User: What surface does this minibinder cover on its target, a CHAD domain-containing protein from Bacteroidota?

Target: MKAIPLPEIKKELKTLSTQEIEALCLRLARFKKENKELLTYLLFESHNESGYIETVKQYMDDEFDLINTDSYFYIRKSVRKILRNVKKFIRYSQKKETEVELLIYFCGKLKDFKPSINRSTQLFNMYNRQIALAKKTIDKLHEDLQYDYNLMLQEL

Starting binder: GKKRPLSKKEKKEARKIYRPVLKIFHGIFMAYLIADARHYRTRKRAEEEPGNAGAQKAYREAKKTYKIYKKINEKAQKEYRKVRPVFSALQAR

Co-folded model of the target and the binder:
């Protein structure tokens, strides 16, 4: 089943009352956790992007501290989950500066993680892919920002 | 003196204690976010409608609530920064 195109959805939404729009937003929030998380960003965090970035950094701190280090199998599973969530949080913001900040922070957590990720080919490759992605994203920023972020990458 | 190494079971039990503590800090932060967003939006409306007594009252009330939760959250973040290194040190043992 194909969905109605966004231009037609927009036309229909314009005919609705404030109460009807609220009900639709709440139904979308209930439908999927990610919709609720996106609404949380849009309503409560988007006016303070630096605060949002700190929230995601705190999430990473907490989740990395809770990783079961008994084996690299558990470490890889946990790190993959953290990265999936961080990328989701980046998508809610859609800001390139936020993406660069969070990817650099994630890579820093991996680099400092014990036991070393260098012993796991999969974790080492994941680290390098995120470094490469951060470099590519920095190239899309205003020139004023590129220098500072590239310096941060050099410390990794 | 040096502390003895912790067993895998002891580290697992420490994580079970730490998770609820993190949840408390996160809950305080969420309450702060709600107060902060309300403060931001009521301020904007009060600025757009200076003659709207309802908007002015809503802004004053939201500002009061925001100041309270900002202070509570600042204290909670300070305590969180004290707790995290202790837990990290236990996991390293």
């Amino acid at each position: 089943m194909k969905a109605i195109p966004l231009p037609e959805i927009k036309k229909e939404l314009k005919t609705l009352s404030t109460q009807e729009i609220e009900a639709l937003c709440l139904r979308l929030a209930r439908f999927k956790k990610e919709n609720k998380e996106l609404l949380t960003y849009l309503l409560f965090e988007s006016h303070n992007e630096s605060g949002y970035i700190e929230t995601v950094k705190q999430y990473m701190d907490d989740e990395f501290d809770l990783i079961n280090t008994d084996s690299y199998f558990y470490i890889r599973k946990s790190v993959r989950k953290i990265l999936r969530n961080v990328k989701k949080f980046i998508r809610y913001s859609q800001k390139k500066e936020t993406e660069v900040e969070l990817l650099i922070y994630f890579c820093g957590k991996l680099k400092d993680f014990k036991p070393s990720i260098n012993r796991s080919t999969q974790l080492f490759n994941m680290y390098n892919r995120q470094i490469a992605l951060a470099k590519k994203t920095i190239d899309k920023l205003h020139e004023d920002l590129q220098y500072d972020y590239n310096l941060m990458l050099q410390e990794l | 003196g040096k502390k003895r190494p912790l067993s895998k079971k002891e580290k697992k039990e420490a994580r079970k204690i730490y998770r609820p503590v993190l949840k408390i800090f996160h809950g305080i932060f969420m309450a702060y976010l709600i107060a902060d967003a309300r403060h931001y939006r009521t301020r904007k409306r009060a600025e757009e409608e200076p003659g709207n007594a309802g908007a002015q009252k809503a802004y004053r009330e939201a500002k009061k609530t925001y100041k309270i939760y900002k202070k509570i959250n600042e204290k909670a973040q300070k305590e969180y920064r004290k707790v995290r290194p202790v837990f990290s040190a236990l996991q390293a043992r």

Advisor: It covers a mostly helical surface, running from the target's Leu42, Leu43, Phe44 and His47, past Gln58, to the acidic Asp61, Asp62 and Asp65 and neighboring Leu66. The binder's first helix spans this surface, while its second faces the aspartates. All structures and outcomes here are model predictions, not experimental results.

User: What does Arg84Lys do in the binder's second helix?

Advisor: Predicted affinity is about unchanged. Arg84 forms salt bridges with the target's Asp61 and Asp65, whereas lysine only grazes Asp62 and Leu66. The binder's Lys8, Arg15 and Arg19 also lose their contacts. Why this costs so little is unclear. The starting design remains the parent sequence.

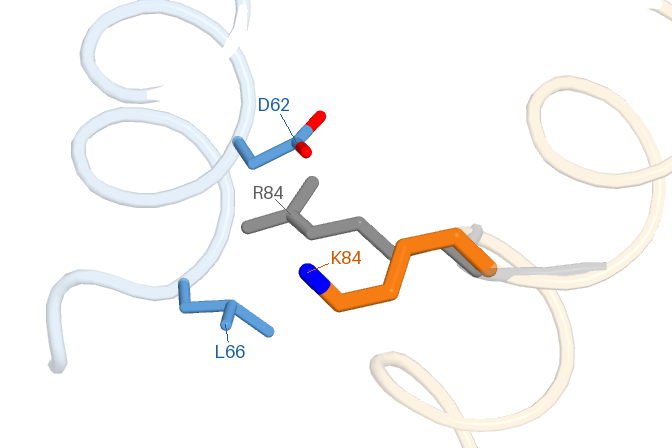
Arg84Lys near the target's Asp62 and Leu66, with the old binder overlaid on the new pose, the old side chain gray, the new one orange and target residues blue. These views use one predicted model apiece and draw its polar contacts as dashes; only those that persist from model to model count as bonds in the text.

User: And Lys8Glu, Ala37Asn and Tyr40Ser together, in the first helix?

Advisor: The calculation strongly disfavors this mutant. The original residues rest against the target's Asp70, Phe44 and His47, respectively, but the mutant cannot be placed reliably. Charge repulsion or poorer packing could contribute, though no mutation can be singled out.

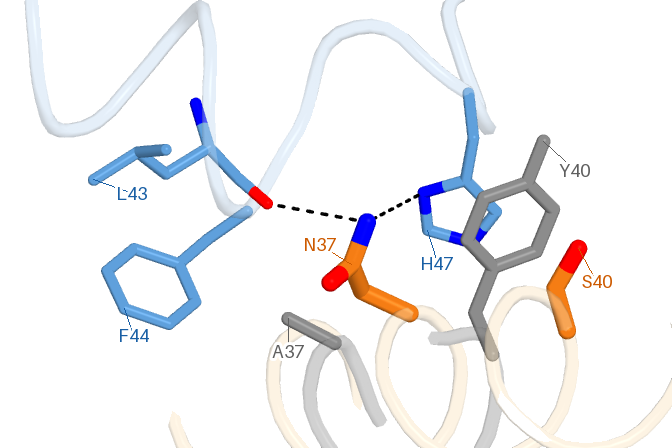
Ala37Asn and Tyr40Ser with the target's Leu43, Phe44 and His47.

User: What about Asp36Pro?

Advisor: It is predicted to be very harmful. Asp36 hydrogen-bonds to the target's His47, and with proline no dependable binding arrangement emerges. Proline cannot make that bond and probably distorts the first helix.

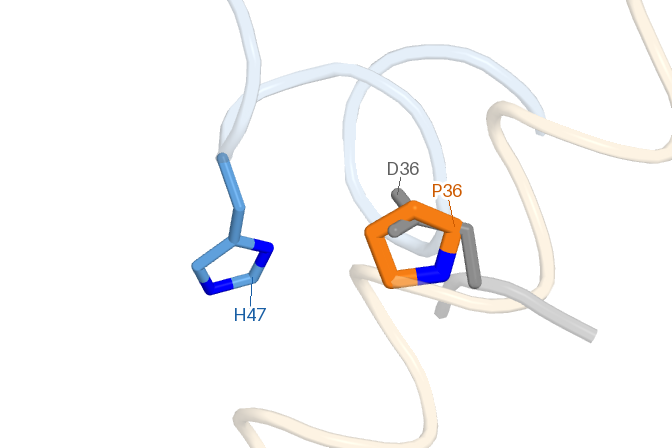
Asp36Pro with the target's His47.

User: How do Arg41Trp, Gln77Ser and Arg84Leu fare together?

Advisor: The modelled interface deteriorates sharply. Arg41 hydrogen-bonds to the target's backbone at Leu42 and Leu43, while tryptophan keeps only the Leu43 bond. Ser77 loses a faint contact with the target's Gln58, and Leu84 trades its salt bridges for packing on Asp62. The binder also shifts position. Removing positive charge near an acidic surface may hurt, but the effects cannot be separated.

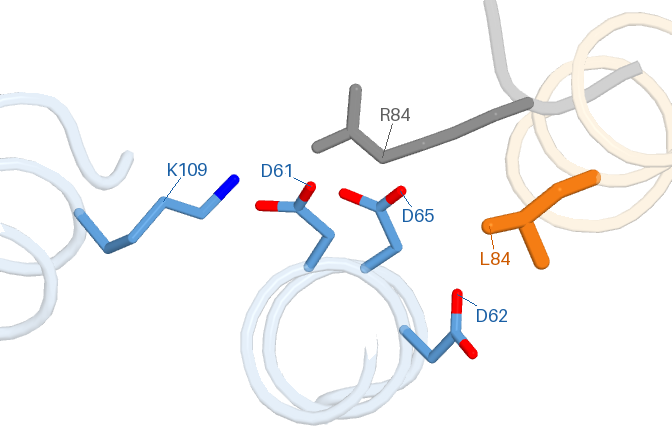
Arg84Leu with the target's Asp61, Asp62, Asp65 and Lys109.

User: What happens with Tyr40Ala?

Advisor: Predicted affinity is lower. Alanine still touches the target's His47, but presumably covers it less well than an aromatic ring. The binder's Lys8, Arg15 and Arg19 lose their contacts too, although Arg84Lys tolerates that same loss.

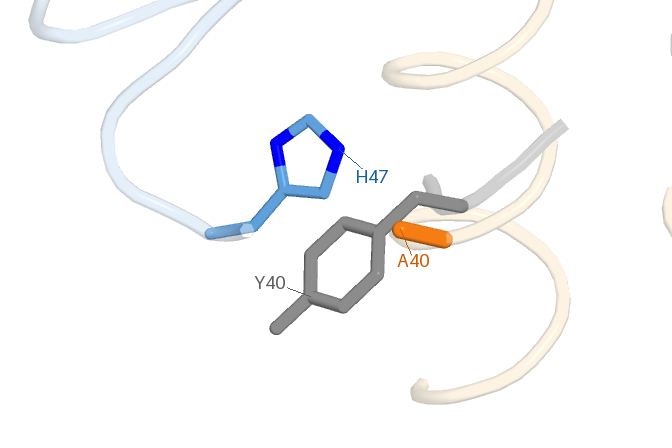
Tyr40Ala with the target's His47.

User: And Tyr80Lys, in the second helix?

Advisor: The modelled interface improves, and this mutant becomes the parent sequence. Tyrosine packs against the target's Gln58 and Asp62 and hydrogen-bonds to the latter. Lysine instead forms a salt bridge with Asp62, so a positive charge seems to suit this acidic patch. The binder's Gln77 gains a hydrogen bond to Gln58 and its Arg15 reaches Asn68, while its Phe87 leaves Leu66 and its Ser88 releases Asp65.

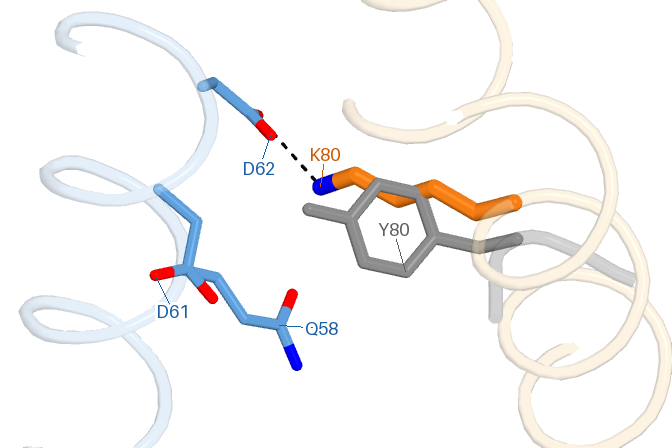
Tyr80Lys with the target's Gln58, Asp61 and Asp62.

User: What does Lys64Ala do?

Advisor: It is predicted to be harmless, but brings no gain and is not kept. Neither side chain at this second-helix position makes lasting contact with the target.

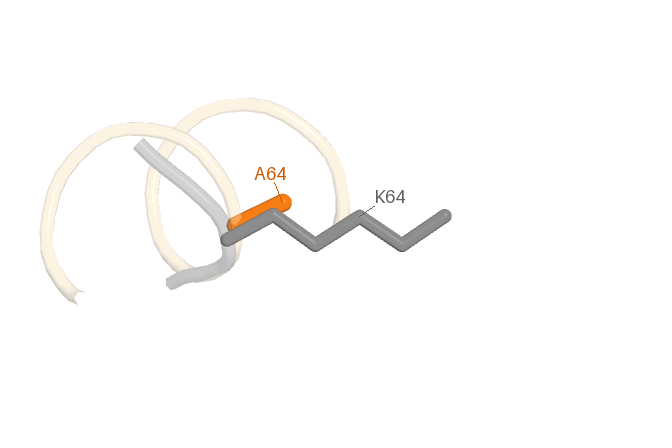
Lys64Ala, with no target residue close enough to draw.

User: What about Arg15Leu, Leu33Gln and Arg41Glu, all in the first helix?

Advisor: Together they are predicted to diminish binding greatly. Leu15 keeps the target's Leu66 but loses Asn68. Position 33 exchanges packing on the target's Glu45 for a hydrogen bond to Thr55. Glu41 hardly reaches Leu43 and cannot donate arginine's hydrogen bond to its backbone. The binder's Arg84 also loses its bridge to Asp61. Any of the mutations could be responsible.

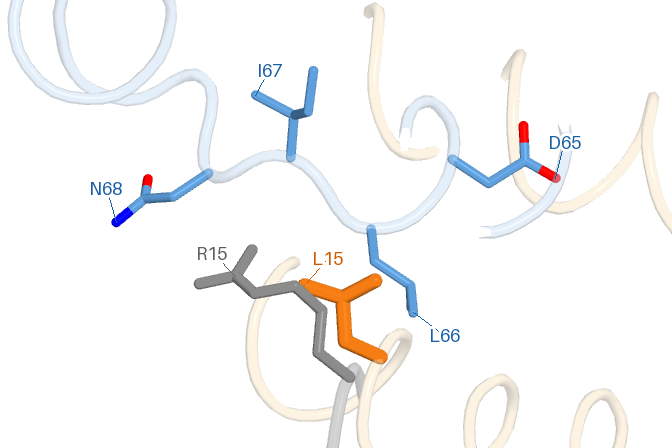
Arg15Leu with the target's Asp65, Leu66, Ile67 and Asn68.

User: And Pro85Ala?

Advisor: This mutation is favored by the calculation and joins the parent sequence. Neither residue holds a contact with the target, so contacts do not explain the gain. Alanine may steady the second helix beside the binder's Arg84, since proline interrupts helical hydrogen bonding.

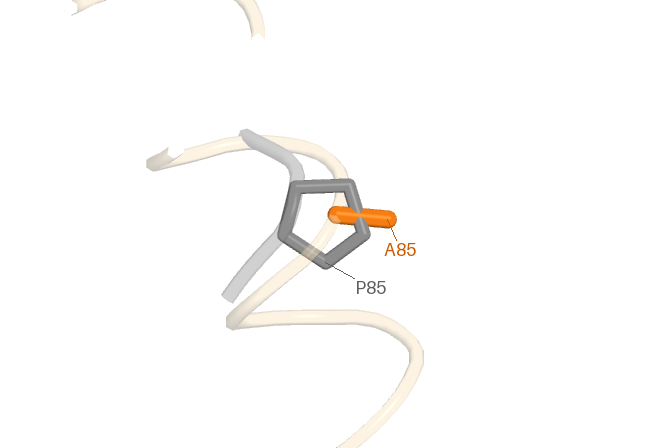
Pro85Ala, with no target residue close enough to draw.

User: How do Phe29Leu, Phe87Tyr and Ser88Gln fare together?

Advisor: Predicted affinity is higher, and all are carried forward. In the first helix, Leu29 only brushes the target's Thr55, where phenylalanine packs. In the second, Tyr87 keeps the packing on the target's Asp65 and adds a hydrogen bond to its backbone. Gln88, longer than serine, also bonds to Asp65, while the binder's Tyr18 loses contact with it and Arg84 stops packing against it. The new bonds may help, but the credit belongs to the combination.

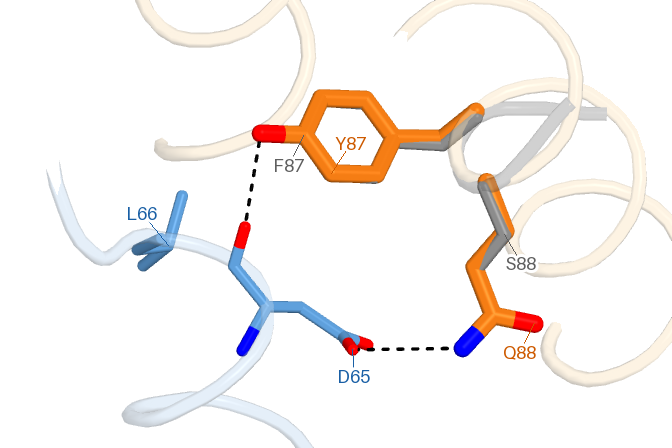
Phe87Tyr and Ser88Gln with the target's Asp65 and Leu66.

User: What does Gln77His do?

Advisor: Predicted affinity holds steady, so the parent sequence stays. Glutamine hydrogen-bonds to the target's Gln58, which histidine scarcely touches. That bond appears dispensable.

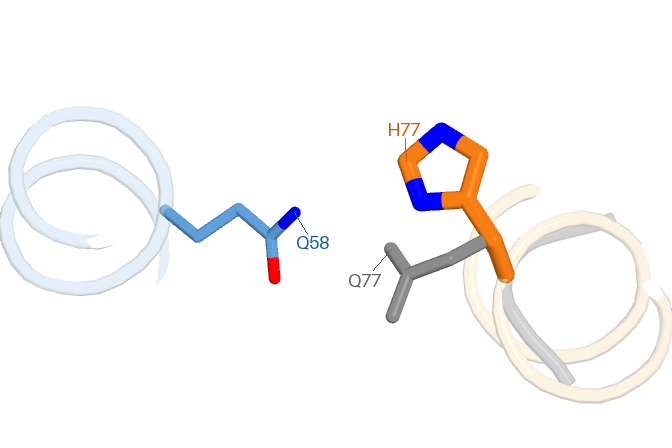
Gln77His with the target's Gln58.

User: And Asp36Glu?

Advisor: The calculation is indifferent, and aspartate stays. Glutamate preserves the hydrogen bond to the target's His47 and adds some packing, suggesting that either acidic side chain fits.

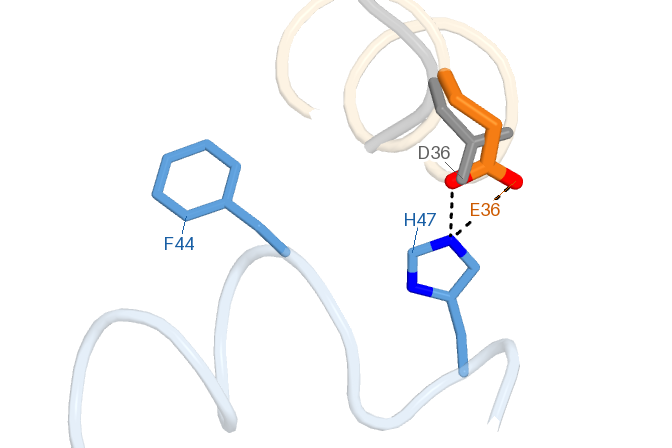
Asp36Glu with the target's Phe44 and His47.

User: What about Tyr87Arg?

Advisor: It is predicted to be neutral and is not adopted. Arginine keeps the bond to the target's Asp65 backbone but loses the packing. The binder's Gln88 releases Asp65, while its Gln91 bonds to the target's backbone at Phe64 and Asp65. These changes may offset one another.

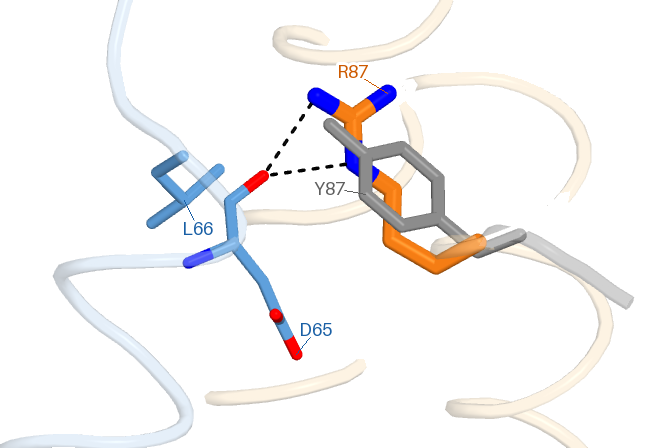
Tyr87Arg with the target's Asp65 and Leu66.

User: How does Arg19Leu fare, in the first helix?

Advisor: It is predicted to diminish binding, so arginine stays. Arg19 lies against the target's Leu66, which the shorter leucine only skims. The binder's Arg15 loses Asn68, though it and Tyr18 gain hydrogen bonds to the target. Arginine's reach, or its charge near an acidic surface, may matter more than a hydrophobic match.

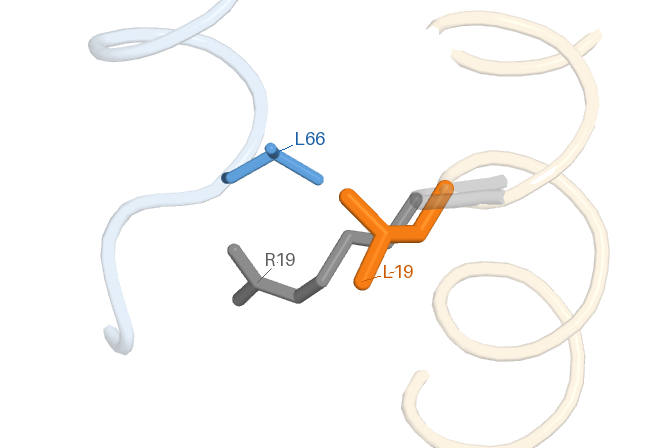
Arg19Leu with the target's Leu66.

User: What does Arg84Lys do in the current parent sequence?

Advisor: The modelled interface is about as good, and arginine is retained. Lysine keeps the salt bridge to the target's Asp65 but loses Asp61, and like arginine sits near the target's positive Lys109. The binder's Leu33 and Gln77 also lose contacts. Bridging both aspartates seems unnecessary.

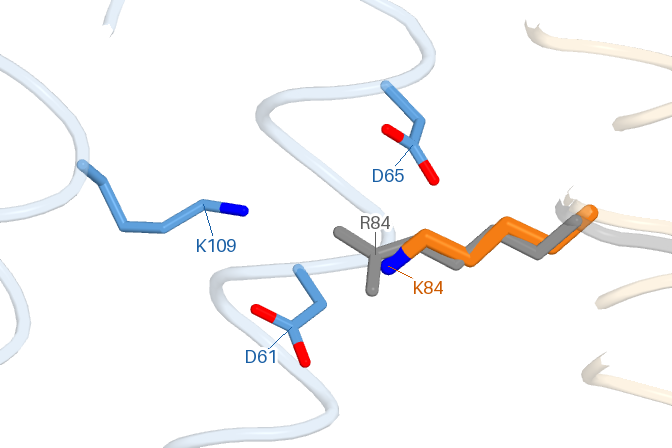
Arg84Lys with the target's Asp61, Asp65 and Lys109.

User: Which design is best overall?

Advisor: The one carrying Phe29Leu, Tyr80Lys, Pro85Ala, Phe87Tyr and Ser88Gln. Its predicted affinity is much higher than the starting design's, and its interface is modelled with confidence.

Final binder: GKKRPLSKKEKKEARKIYRPVLKIFHGILMAYLIADARHYRTRKRAEEEPGNAGAQKAYREAKKTYKIYKKINEKAQKEKRKVRAVYQALQAR

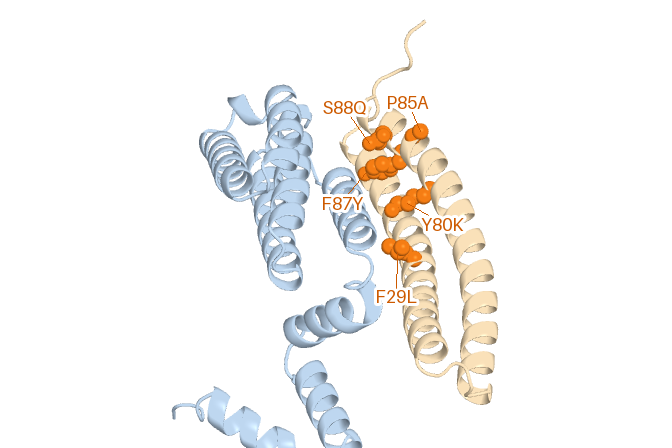
The final complex, with the target pale blue, the binder pale orange and side chains that differ from the start as orange spheres.

User: So what does this target want from a binder?

Advisor: The predictions favor positive and polar groups facing its aspartates: lysine at binder position 80 for Asp62, arginine or lysine at 84, and hydrogen-bond donors near Asp65, such as tyrosine or arginine at 87 and glutamine at 88. Alanine is preferred to proline at 85.

Along the first helix, they favor Arg19 over the target's Leu66, and an acidic residue at 36 with Tyr40 against its His47. The best design also keeps Ile34 and Ala37 on the target's Phe44 and Arg41 at its Leu43 backbone, though none is tested alone.

The calculations argue against proline at 36, alanine at 40 and leucine at 19. Replacing Arg41 also looks risky, but that evidence comes only from combined mutations.